# Designing a minibinder against an Agrobacterium toxin

A tyrosine on a β-strand offered its broad aromatic ring to the binder, at a site that mixed leucine and isoleucine side chains with histidines and charged residues. It belonged to the target, the toxin component of an Agrobacterium toxin-antitoxin system.

Target sequence: MTWKIEYHSDFRTKVADIDPSLRHRIRSFLHEQVAALDDPRKIGANLGNYWRYWESGLRFICDIQDQKRSILVIEIGHLPKKSIAEP

The starting binder, a helical protein of 92 residues: QEREQDRRPLSTSAAELRAILRNIPDTKDKLFFMIFILRVLRASNASGATRRRILRVVREALEEFRRNVRATPDEEEEIEEVEELLAEVEAQ

In silico complex, binder last:
Amino acid sequence: MTWKIEYHSDFRTKVADIDPSLRHRIRSFLHEQVAALDDPRKIGANLGNYWRYWESGLRFICDIQDQKRSILVIEIGHLPKKSIAEP
Amino acid sequence: QEREQDRRPLSTSAAELRAILRNIPDTKDKLFFMIFILRVLRASNASGATRRRILRVVREALEEFRRNVRATPDEEEEIEEVEELLAEVEAQ
Repeated sequence: MTWKIEYHSDFRTKVADIDPSLRHRIRSFLHEQVAALDDPRKIGANLGNYWRYWESGLRFICDIQDQKRSILVIEIGHLPKKSIAEP
Repeated sequence: QEREQDRRPLSTSAAELRAILRNIPDTKDKLFFMIFILRVLRASNASGATRRRILRVVREALEEFRRNVRATPDEEEEIEEVEELLAEVEAQ
């Protein structure tokens, strides 16, 4: 049985502002790659009780809830701003 | 009740958070985790004492970061967010 992806309300608000194709890649990554693994931790980085994933230049923090067999996506970082900033 | 889980308090002590922050090797991950801690703390019903201890951990980690890391422009934006969140949570 695959893992269920759930989204924290703060996450949904933040991703509403990004490019739709980037949003699609994020959803595909979470649903098709992370949730499909027997152990989603395998491709994540441990941050104490939480797990960090990386896709398309963005970072995510997830809470893996074994009892519910669900992955709660809590936070997203490095959202692009509309500015010409040097790398 | 599901709304309570959306506002889940940190189950990790201030001492444990300090250790986690020290052991994160990537500078962008450090800043991201600081932002995450502060956002969870902002949404939580943690006691004033717990809030002050965690704020201290993040503030000390940011100060250490600024001393040891030459931040990129993207990291400076994240540092600004950490500073804004610190002020916001402290005002609660």

All structures and binding outcomes here were computed, and none was checked by experiment.

In the starting model, the binder's third helix laid Phe36 against that tyrosine, Tyr50, while binder Phe32 covered target residues 59 to 61 and 75 to 77. Each step made one or more substitutions in the parent, meaning the best binder so far.

## The aromatic face and its surroundings

Step 1. Consider F33A+F36N, which was predicted to worsen binding greatly. Binder Phe33 had rested on target Leu47, and Phe36 on target Tyr50, Ile61, Ile74 and Glu75. The variant could not be placed reliably on the target. A methyl group and a small polar amide probably left this mostly nonpolar surface poorly covered, although the cost could not be divided between them.

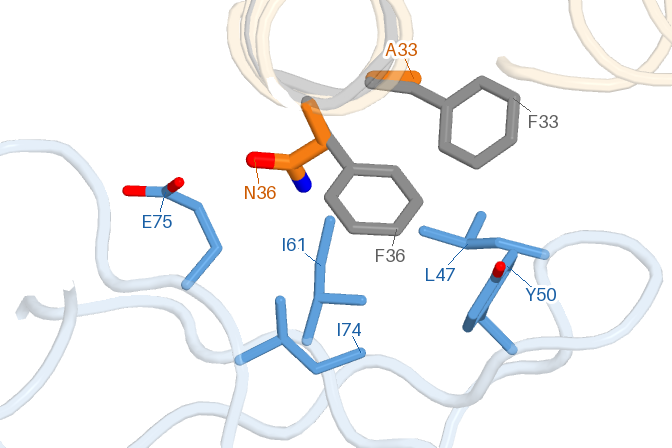
F33A+F36N overlaid on the parent's pose, with old side chains in gray, new ones in orange, and target Leu47, Tyr50, Ile61, Ile74 and Glu75 in blue. In every panel, a dashed line is a polar contact in that particular model; the text counts only contacts that most of the models share.

Step 2. Judged against the parent, the R7Q variant's modelled hold on the target was neither firmer nor looser. Arg7, in the binder's first helix, had no lasting partner on the target, and glutamine only grazed target His8. The positive charge appeared dispensable, and the parent stayed.

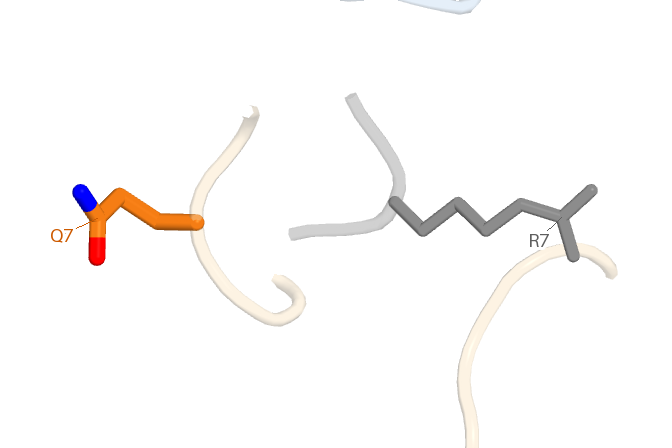
R7Q, with the parent overlaid on the new pose and no target residue near enough to draw.

Step 3. When the binder took on E78S, its predicted engagement was preserved. Glu78, in the binder's fifth helix, had only brushed target His78, and the shorter serine made no persistent contact. Giving up so marginal an interaction seemed to cost little.

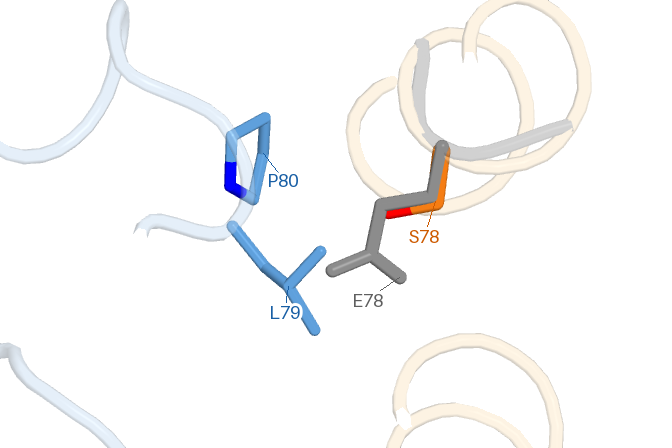
E78S near target Leu79 and Pro80, with the parent overlaid on the new pose.

Step 4. Given K28S, the binder was expected to bind no differently. Lys28, in its third helix, had skimmed target Arg59. Serine hydrogen-bonded to that arginine, including through backbone, and leaned on target Pro80, while binder Leu10 met target Tyr50. These additions brought no clear advantage, so the substitution was not kept.

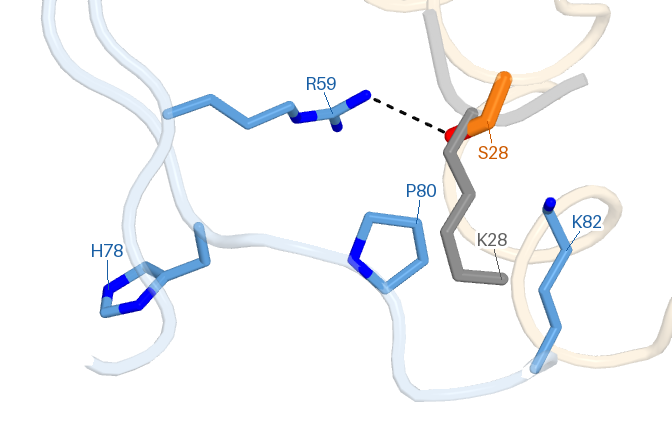
K28S with target Arg59, His78, Pro80 and Lys82.

Step 5. The P73Y+E77W variant was compared with the parent, and its computed binding was equivalent. In the binder's fifth helix, Pro73 had made no regular contact and Glu77 had just reached target Lys81. Neither new ring settled on the target. Large aromatic side chains generally help only where they have a surface to bury.

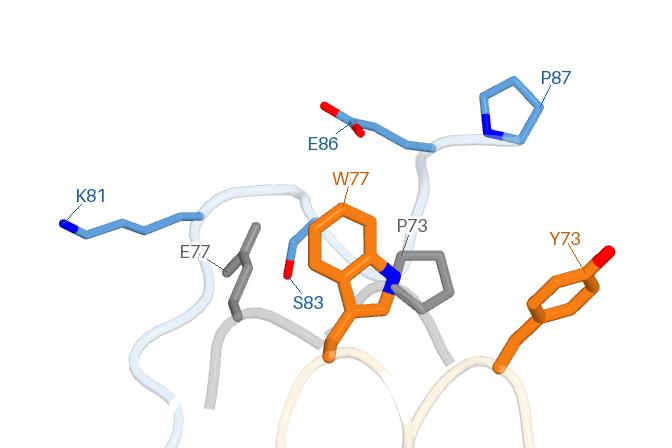
P73Y+E77W with target Lys81, Ser83, Glu86 and Pro87.

## Nonpolar patches and their charged borders

Step 6. Consider I20K+E77N, which weakened predicted binding. Ile20, in the binder's second helix, had lain against target Leu47 and Gly48, whereas binder Glu77 hardly met the target. No trustworthy pose emerged for the variant. Putting a charged lysine on a nonpolar patch was the likelier cause, but I20K was never tested alone.

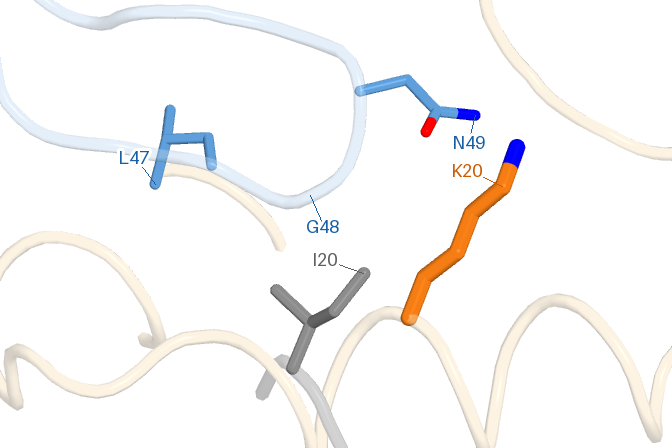
I20K with target Leu47, Gly48 and Asn49.

Step 7. Set against the parent, R39K left the modelled hold about as firm as before. Arg39, in the binder's third helix, had lain along target Glu75 and formed a salt bridge with it, while sitting near the like charge of target Lys14. Lysine kept none of these contacts, and binder Glu77 gained a salt bridge to target Lys81. Losses and gains may have cancelled, and the parent retained its arginine.

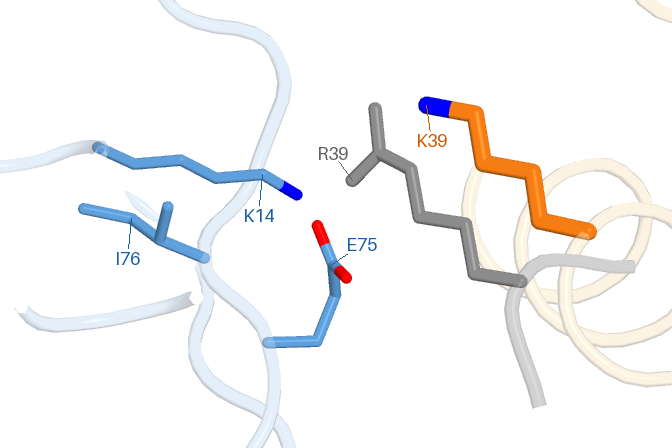
R39K with target Lys14, Glu75 and Ile76.

Step 8. With E77D, the binder's engagement was predicted to be preserved. Aspartate kept the negative charge on a shorter side chain and lost the faint contact with target Lys81. That contact had apparently contributed little.

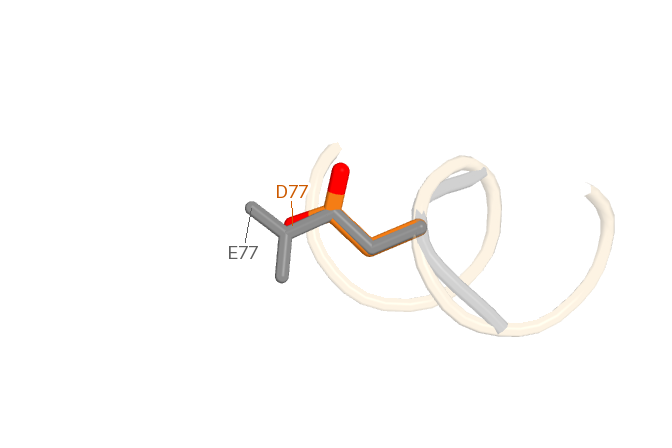
E77D, with the parent superposed on the new pose and no target residue within drawing range.

Step 9. Given F36G, the binder was expected to bind worse. The ring that had spanned target Tyr50, Ile61, Ile74 and Glu75 was gone, and the binder's placement became uncertain. This single substitution showed that Phe36 mattered in its own right. Glycine probably left a gap at the interface, and its flexibility may also have loosened the third helix.

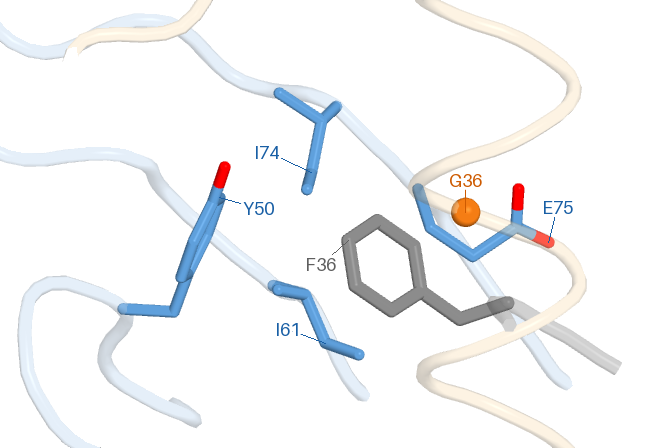
F36G with target Tyr50, Ile61, Ile74 and Glu75.

Step 10. The D29Y+E78T variant was weighed against the parent, and its predicted binding was worse. Asp29, in the binder's third helix, had formed a salt bridge with target Arg52, while binder Glu78 had only grazed target His78. The variant gave no dependable pose. Since position 78 had tolerated serine, suspicion fell on trading the charge pair for a bulky neutral ring, though no variant isolated that change. The starting design remained the parent.

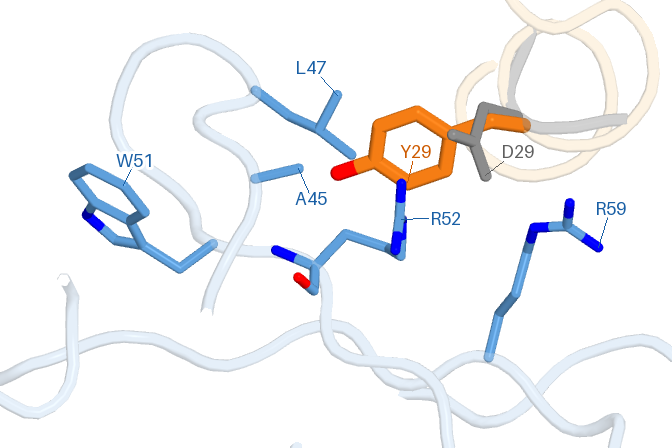
D29Y overlaid on the parent's pose, with target Ala45, Leu47, Trp51, Arg52 and Arg59.

## Around target His78 and Arg59

Step 11. Consider Q5S+E78D, which improved predicted binding. Position 5, in the binder's first helix, had no stable target contact before or after. Binder Asp78, however, hydrogen-bonded to target His78, which glutamate had merely brushed. The shorter acid may have presented its carboxylate at a better angle, but neither substitution could be credited alone. Both were carried into the new parent.

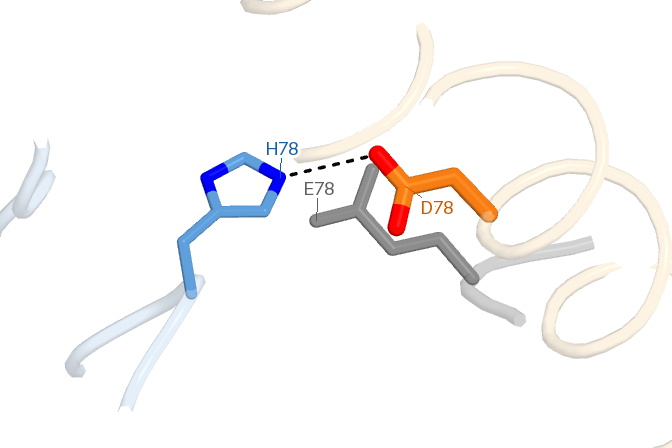
E78D with target His78.

Step 12. Judged against this parent, the K28A+E77Q variant's computed hold was looser. Binder Lys28 had now been resting against target Arg59. Alanine made a backbone hydrogen bond there instead, and binder Asp26 lost its salt bridge to the same arginine. Position 77 had no lasting contact in either form. The rearrangement around Arg59 was a plausible cause, although serine's neutral result in the earlier parent argued against a strict need for lysine.

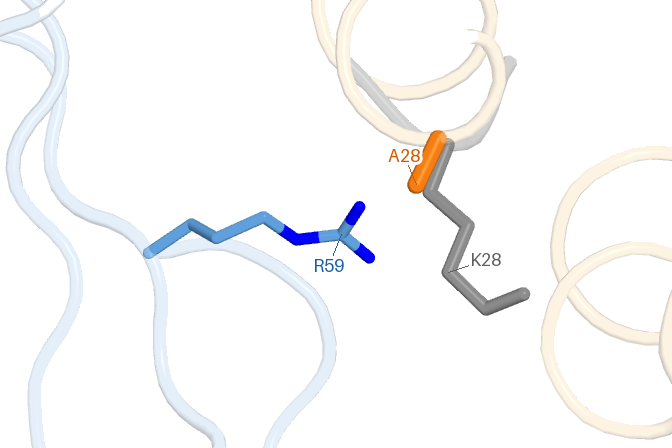
K28A with target Arg59.

Step 13. When the binder took on E77L, its modelled engagement was unchanged. Neither glutamate nor leucine held on to the target from this fifth-helix position. Indifference to so large a change in chemistry suggested a side chain outside the working interface, and the parent stood.

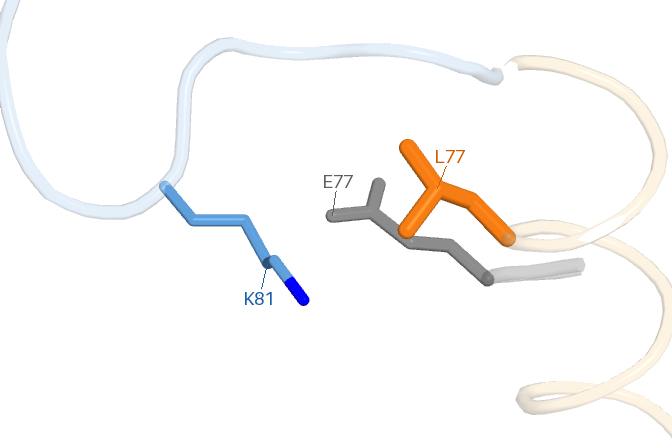
E77L with target Lys81.

## Around target Tyr50 and His8

Step 14. Given P9L, the binder was expected to bind better. Pro9, in its first helix, had made a backbone hydrogen bond to target Tyr50, whereas leucine nestled against that tyrosine. The pose shifted: binder Ser5 took up contact and a backbone hydrogen bond with Tyr50, binder Arg3 met target His8, and binder Thr12 lost its hydrogen bond to target Asn49. Leucine offers more nonpolar surface than proline and suits a helix better, and either property may have helped. This variant became the parent.

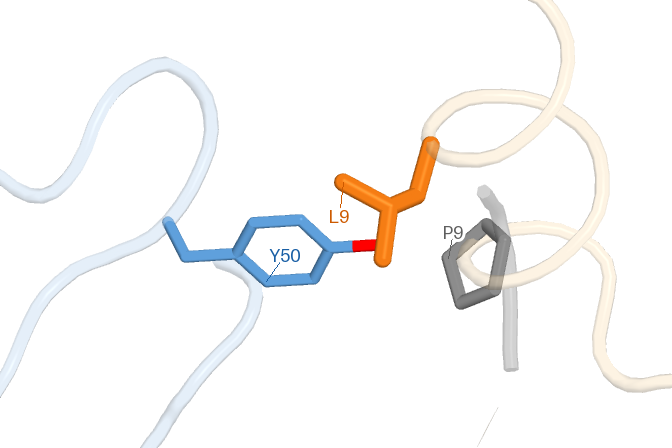
P9L beside target Tyr50, with the previous binder overlaid on the new pose.

Step 15. The V40R variant was compared with the parent, and its predicted binding was far better. Val40, in the binder's third helix, had made no consistent contact. Arginine lay against target Asp10, formed a salt bridge with it and hydrogen-bonded to target His8. Its length and positive charge seemed to reach polar partners unavailable to valine.

Elsewhere, binder Glu2 settled on target His8 and hydrogen-bonded to target Ser9. Packing was lost between binder Arg3, Ser5 and Asp29 and target His8, Tyr50 and Arg52, respectively. V40R was carried forward.

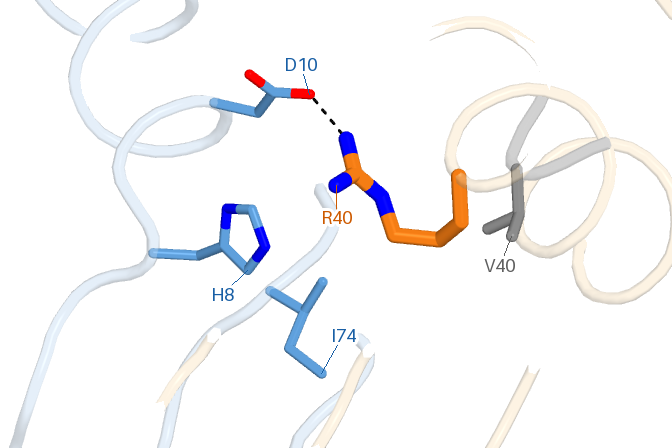
V40R with target His8, Asp10 and Ile74.

Step 16. Consider Q1N, which left predicted binding about the same. The binder's first residue had lightly touched target Glu6, Gln65, Lys68 and Leu72, and the shorter amide still skimmed all but Glu6. Such glancing contacts at a chain end probably carried little weight, and the parent was retained.

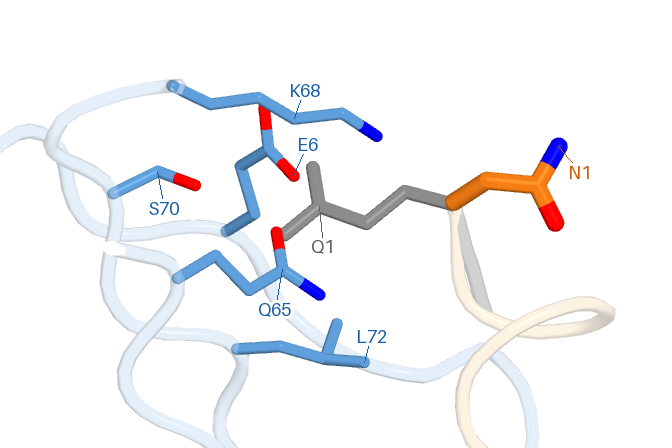
Q1N with target Glu6, Gln65, Lys68, Ser70 and Leu72.

Step 17. Judged against the parent, the R40Y variant's modelled hold was far looser. Tyrosine found no stable partner, forfeiting arginine's bonds to target Asp10 and His8. Binder Glu2 and Arg39 also stopped leaning on target Leu72 and Glu75, respectively, and binder Lys28 lost its backbone hydrogen bond to target Arg59, although binder Asp29 regained packing against target Arg52. Taken with valine, this suggested that position 40 needed positive charge and reach, which bulk could not replace.

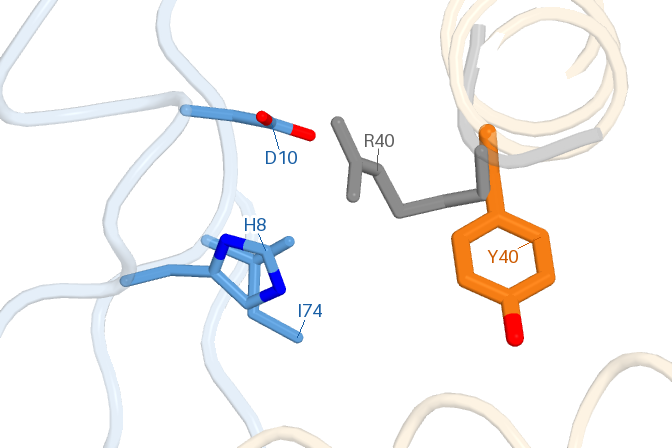
R40Y with target His8, Asp10 and Ile74.

## The interface as a whole

The best design came from step 15 and carried Q5S+P9L+V40R+E78D. It was predicted to bind far better than the start, and its interface was modelled with confidence.

Final sequence: QERESDRRLLSTSAAELRAILRNIPDTKDKLFFMIFILRRLRASNASGATRRRILRVVREALEEFRRNVRATPDEEEDIEEVEELLAEVEAQ

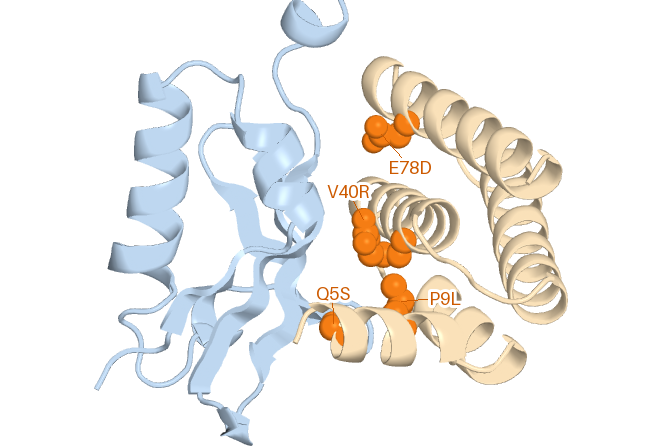
The final complex, with the target in pale blue, the binder in pale orange and side chains that differ from the start as orange spheres.

The predictions favored a binder whose third helix presented an aromatic face: Phe36 against target Tyr50, Ile61 and Ile74, Phe33 against target Leu47, and Phe32 across the target's strands. Of these, only Phe36 was tested alone, and Phe32 was never varied. They also favored complementary charges at both ends of that face, most clearly binder Arg40 for target Asp10, and more tentatively binder Asp29 for target Arg52 and Arg59.

Around that core, the models preferred leucine at binder position 9, against target Tyr50. Paired substitutions gave less direct support to a nonpolar residue at binder position 20, and to Asp78 facing target His78, introduced together with Ser5. Binder positions 1, 7, 39 and 77 tolerated their single substitutions without benefit. The changes to avoid, by these predictions, were stripping rings from the aromatic face, placing a neutral residue such as valine or tyrosine at position 40, and probably adding charge at position 20 or disturbing the binder's salt bridges to the target's arginines.